User: The target is an invasion associated locus B family protein.

Target sequence: MIRTLSLLIFATLAAPAVANASDAVGTTDQSGDWTVRCVTRAGLPPCEIVQAVKRNDIDQNVLQFSLSYAGTADRYAVQFMLPLGLFVQGEALVRLDDKTNLGGYVFTRCEPQGCFIDRLVSRADLNPFFAAKKGIVAARETNGGTLVAPISFEGFGGAFKTMVAKNEAWAKTQTSKK

Starting binder: LKIAVVKTRAPDDDDSIFKTVAKVTKRLEKNPKYPGVKFIFLVSPTGEELEDDDIEYEVSDVEDD

All structures and outcomes here are predictions about the interface, with no experiment behind them.

How does the first trial, F18I, A22K and L42M on the binder, compare with the start?

Reply: It comes out far behind in the prediction, so the start remains the reference. Binder Phe18, on the helix, originally packs against target Leu93, Arg95, Ile136 and Ala138, while Ala22 grazes target Asp98 and Leu42, on strand 2, meets target Leu147. The variant has no reliable pose. Isoleucine may underfill the ring's space, but the three mutations cannot be separated.

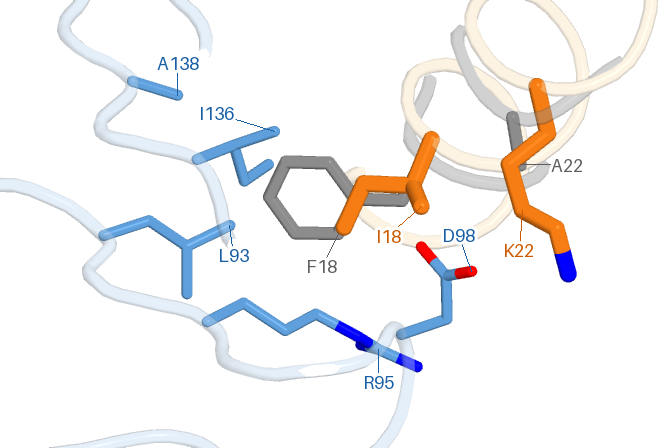
F18I and A22K near target Leu93, Arg95, Asp98 and Ile136, with old side chains gray, new ones orange and target residues blue. Throughout, dashed lines are the polar contacts of just the one model drawn; the discussion ignores those that don't recur across predictions.

User: What about V43E with V62S?

Reply: The prediction puts this pair far behind. Binder Val43, on strand 2, shares a backbone hydrogen bond with target Thr146, whereas the binder's loop residue Val62 has no lasting contact. The new contacts are uncertain, though glutamate may support strand pairing less well than valine.

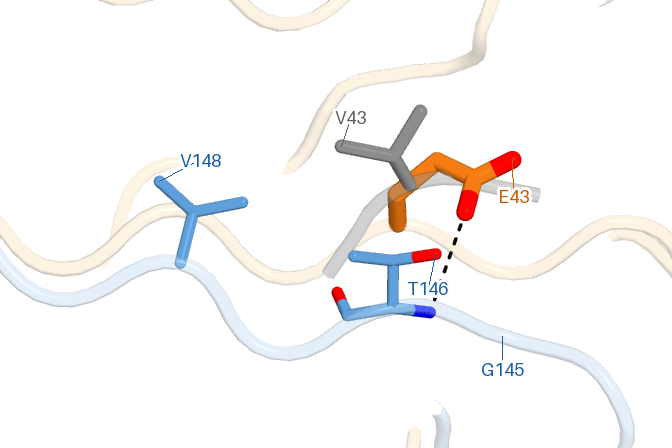
V43E beside target Gly145, Thr146 and Val148.

User: And I40R, F41L and D65E?

Reply: They come out far behind, with no dependable placement. On the reference's strand 2, Ile40 rests on target Leu63 and Leu147, and Phe41 pairs backbones with target Val148. Binder Asp65, in the tail, has no steady partner. Burying arginine against two leucines is a plausible cost.

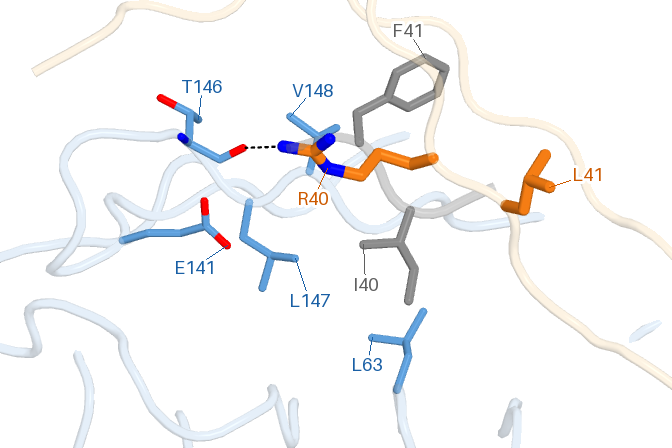
I40R and F41L with target Leu63, Leu147 and Val148.

User: How do K38V and V43K fare?

Reply: This trial falls far behind in the prediction. Binder Lys38, on strand 2, forms a salt bridge with target Asp33 and touches target Val53, and valine cannot supply that charge. No convincing pose emerges. Both charges at binder position 43 now accompany large losses, which suggests a preference for valine there.

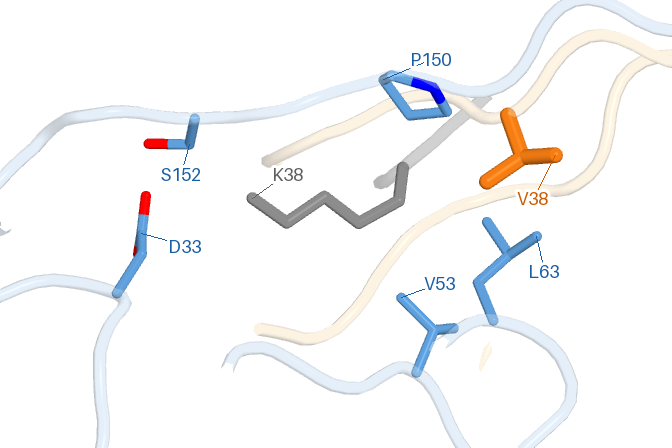
K38V laid onto the reference pose, near target Asp33 and Val53.

User: What happens with D12Y, F41K and D65S?

Reply: The variant comes out behind. Binder loop residue 12 trades its salt bridge to target Arg140 for hydrogen bonds to the target backbone at Glu91 and Ala138, plus nearby packing. Binder Lys41 reaches target Glu141 by a salt bridge, and Ser65 hydrogen-bonds to target Asn56. However, the pose moves, losing the backbone bond to target Val148 and some packing by binder Ile3, Phe18 and Ile40. Those losses may outweigh the gains.

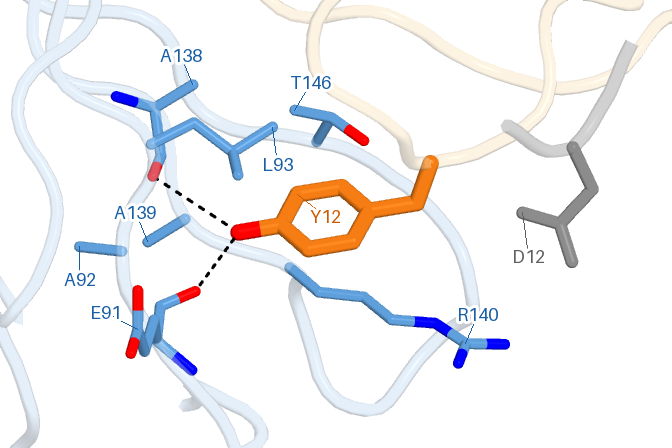
D12Y with the old binder laid onto the new pose, near target Glu91, Ala138 and Arg140.

User: What about F41M with D64N?

Reply: Far behind is the predicted result, without a trustworthy pose. Binder Asp64, in the tail, has no regular contact, and methionine could in principle keep the backbone bond to target Val148, so the contacts leave this unexplained.

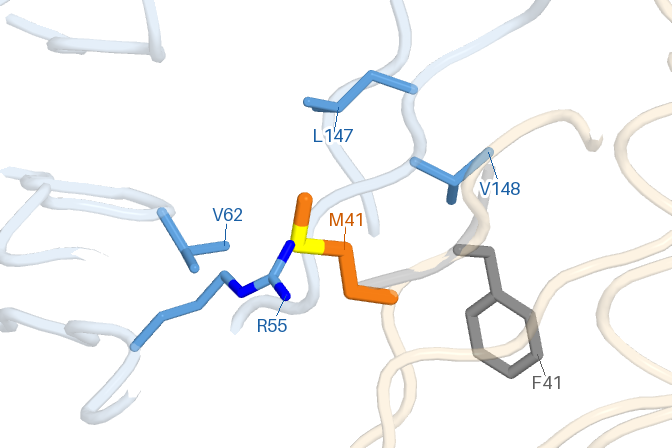
F41M with target Arg55, Val62, Leu147 and Val148.

User: And D14G, I17V and F41D?

Reply: These land far behind, and the binder cannot be placed reliably. On the reference's helix, Asp14 brushes target Leu93 and Ile17 lies against target Thr146. Glycine may loosen the helix, valine offers less surface, and aspartate at 41 may weaken the pairing strand.

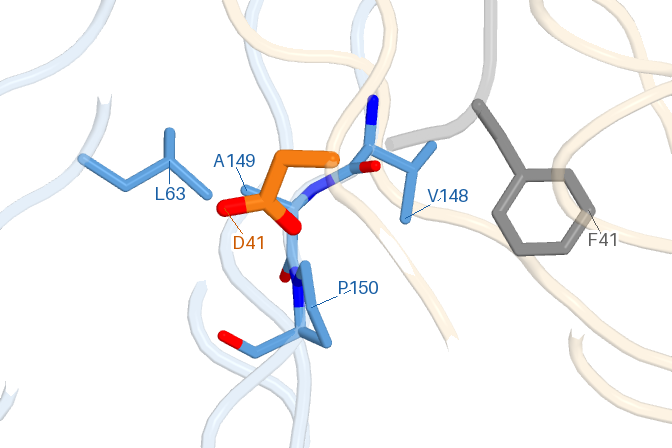
F41D laid onto the reference pose, near target Val148, Ala149 and Pro150.

User: How do L1M, E63D and D65V fare?

Reply: They come out far ahead in the prediction, and all three enter the reference. They sit at the binder's ends. Leu1 grazes target Asn56, whereas Met1 lightly touches target Asp33, Ala52 and Val53. Binder Asp63 gains faint contact with target Asn56 and Asp57, and position 65 still has no steady partner. Such small differences do not explain so large a gain.

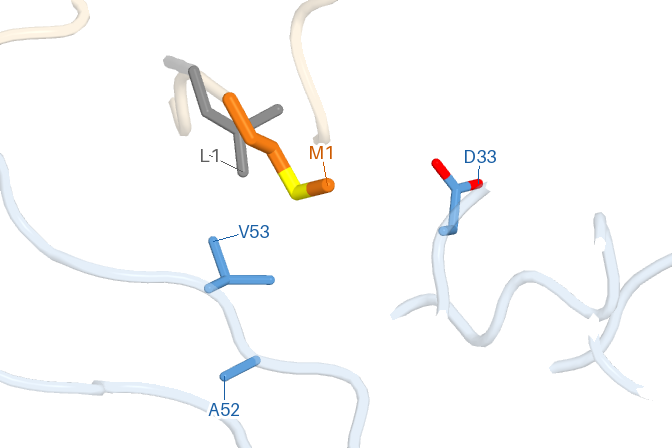
L1M beside target Asp33, Ala52 and Val53.

User: What happens with I3Y and I40L?

Reply: The pair comes out ahead and is carried forward. On binder strand 1, Tyr3 keeps isoleucine's contact with target Val53 and adds target Val62. Binder Leu40 retains target Leu63 and Leu147 and adds Ala149, while binder Met1 settles against target Asp33. Broader coverage of this nonpolar surface probably helps.

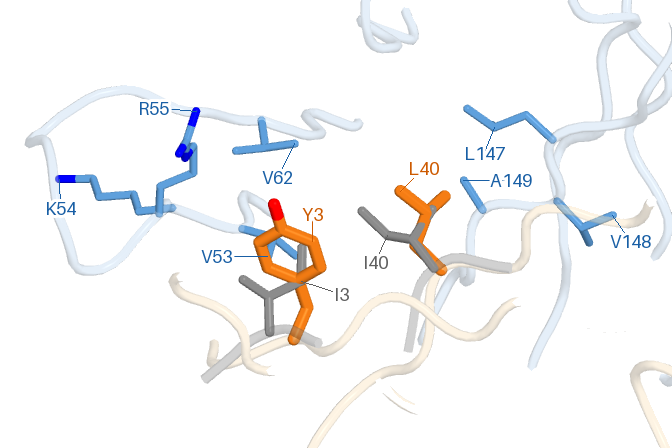
I40L and I3Y with target Val53, Val62, Leu147 and Ala149.

User: What about F39Y with F41H?

Reply: In the prediction they finish far behind. Binder Phe39, on strand 2, only skims target Val148 and Pro150, and Phe41 supplies the backbone bond. The more polar rings may disturb this strand, but there is no credible pose to check that against.

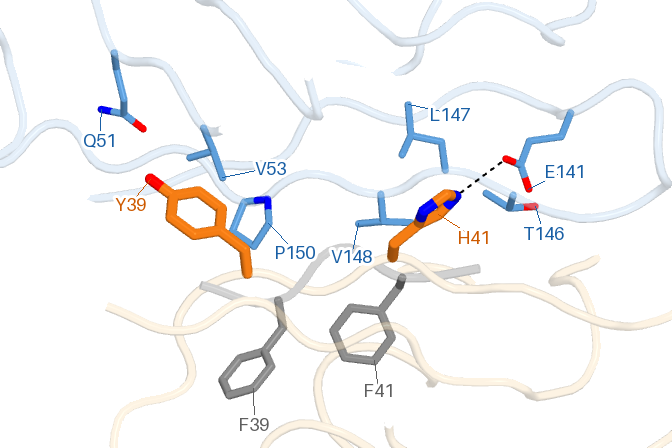
F41H and F39Y with target Leu147, Val148 and Pro150.

User: And M1V, V21L and L40F?

Reply: This variant comes out far behind. Binder Met1 packs against target Asp33 and Gln51, but Val1 merely grazes Asp33. On the helix, Leu21 meets target Val148 as valine does. Binder Phe40 adds target Val53, Val62 and Pro150, yet the pose moves and binder Phe18 loses target Ala138. The extra bulk may displace the binder, outweighing any relief as its Asp63 leaves the like-charged target Asp57.

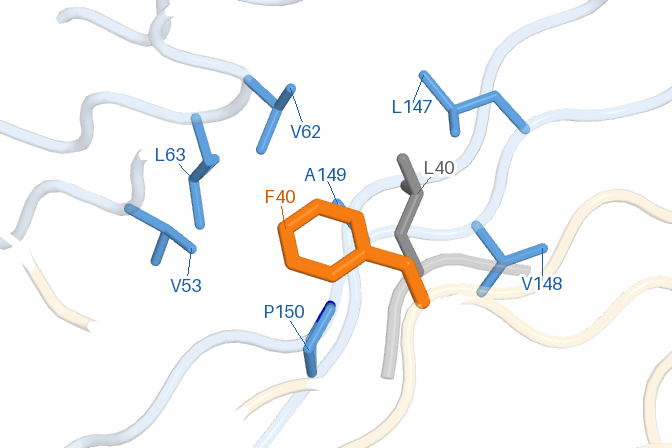
L40F among target Val53, Val62, Leu63, Leu147 and Pro150.

User: How do M1L, L42K and P45Y do?

Reply: The prediction places them far behind. Binder residue 1 moves to target Val53 and Val62, and Lys42 swaps packing on target Leu147 for a salt bridge with target Glu141. On strand 2, residue 45 shifts its light touch from target Gly144 and Gly145 to Arg140 and Thr146. The altered pose adds helix contacts, including a salt bridge to target Arg95, but breaks the one to target Asp33 and reduces packing by binder Tyr3 and Phe18. The new contacts apparently do not compensate.

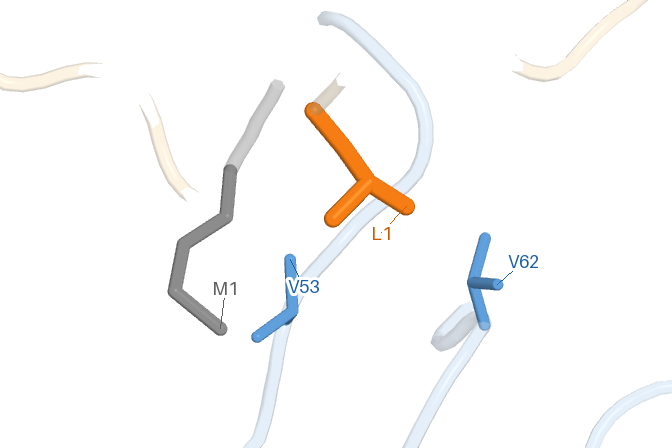
M1L with the old binder laid onto the new pose, beside target Val53 and Val62.

User: What about Y3L with G47D?

Reply: This trial comes out ahead and becomes the reference. Binder Leu3 keeps target Val53 and exchanges target Val62 for Leu63 and Pro150, although binder Met1 and Lys38 both lose target Asp33. Binder loop position 47 has no stable contact before or after. Leucine may fit this nonpolar patch better, though its effect is not isolated.

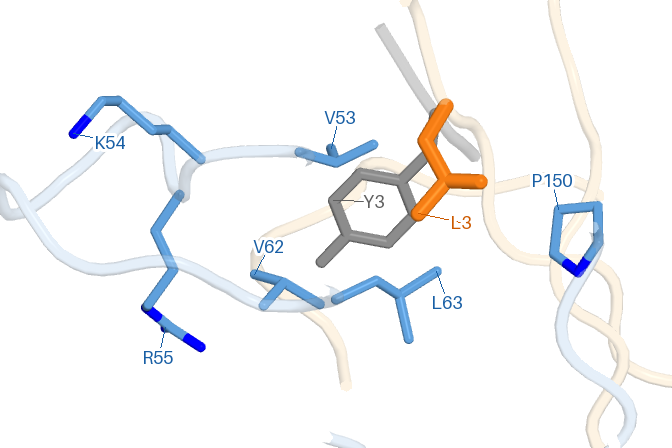
Y3L with target Val53, Val62, Leu63 and Pro150.

User: And L3Y with D61T?

Reply: Together they fall behind in the prediction. Binder Tyr3 keeps only target Val53, and Thr61, in the tail, lacks aspartate's hydrogen bond to target Asn56. Binder Met1, Leu40 and Val65 also lose target Val53, Leu63 and Pro83, respectively. This fits a preference for leucine at 3, but either mutation could be responsible.

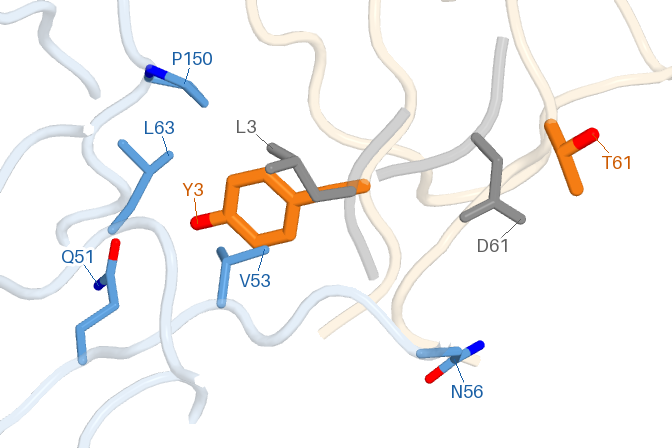
L3Y and D61T with target Val53, Asn56, Leu63 and Pro150.

User: How do K38E and P45I fare?

Reply: They come out far behind, with the pose unresolved. In the reference, binder Lys38 leans on target Pro150, and Pro45 skims target Gly144 and Gly145. Glutamate might be repelled by target Asp33, or replacing proline might reshape the strand.

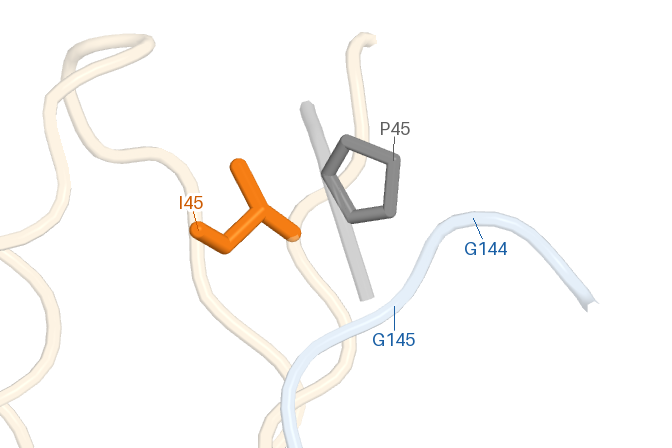
P45I laid onto the reference pose, near target Gly144 and Gly145.

User: Which design is best overall, and what does this target want?

Reply: The best carries L1M, I3L, I40L, G47D, E63D and D65V. It comes out far ahead of the start, with a confidently predicted interface.

Its sequence: MKLAVVKTRAPDDDDSIFKTVAKVTKRLEKNPKYPGVKFLFLVSPTDEELEDDDIEYEVSDVDDV

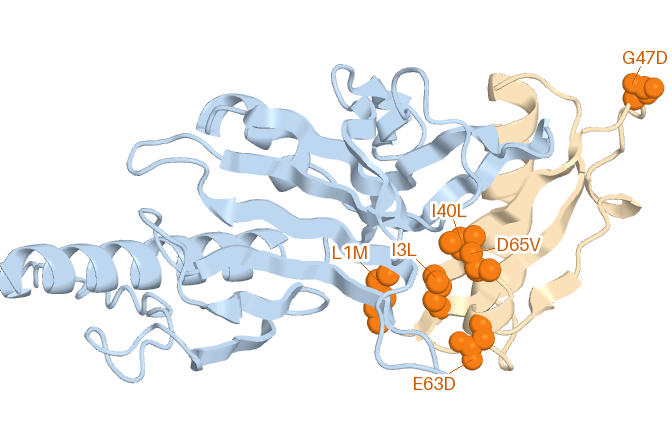
The whole final complex, with the target pale blue, the binder pale orange and side chains that differ from the start as orange spheres.

The predictions favor a binder strand whose Phe41 and Val43 pair backbones with target Val148 and Thr146. Around it they favor medium-sized nonpolar side chains: Leu40 and Leu42 on target Leu147, and Leu3 on target Val53, Leu63 and Pro150. The helix supplies an aromatic Phe18 for the patch around target Leu93 and Ile136, flanked by aliphatic Ile17 and Val21.

At the edges, the favored binder has Met1 on target Gln51 and Val53, Asp12 paired with target Arg140, and Asp61 bonded to target Asn56. Its Asp63 hydrogen-bonds along target Arg55 to Asp57 despite the nearby like charge, and its Val62 and Val65 add packing.

The predictions argue against new charges at binder positions 40 to 43, replacing Phe18, Lys38 or Phe41, and adding bulk at 21 and 40 together. Because every trial combines mutations, each preference for a single position remains an inference.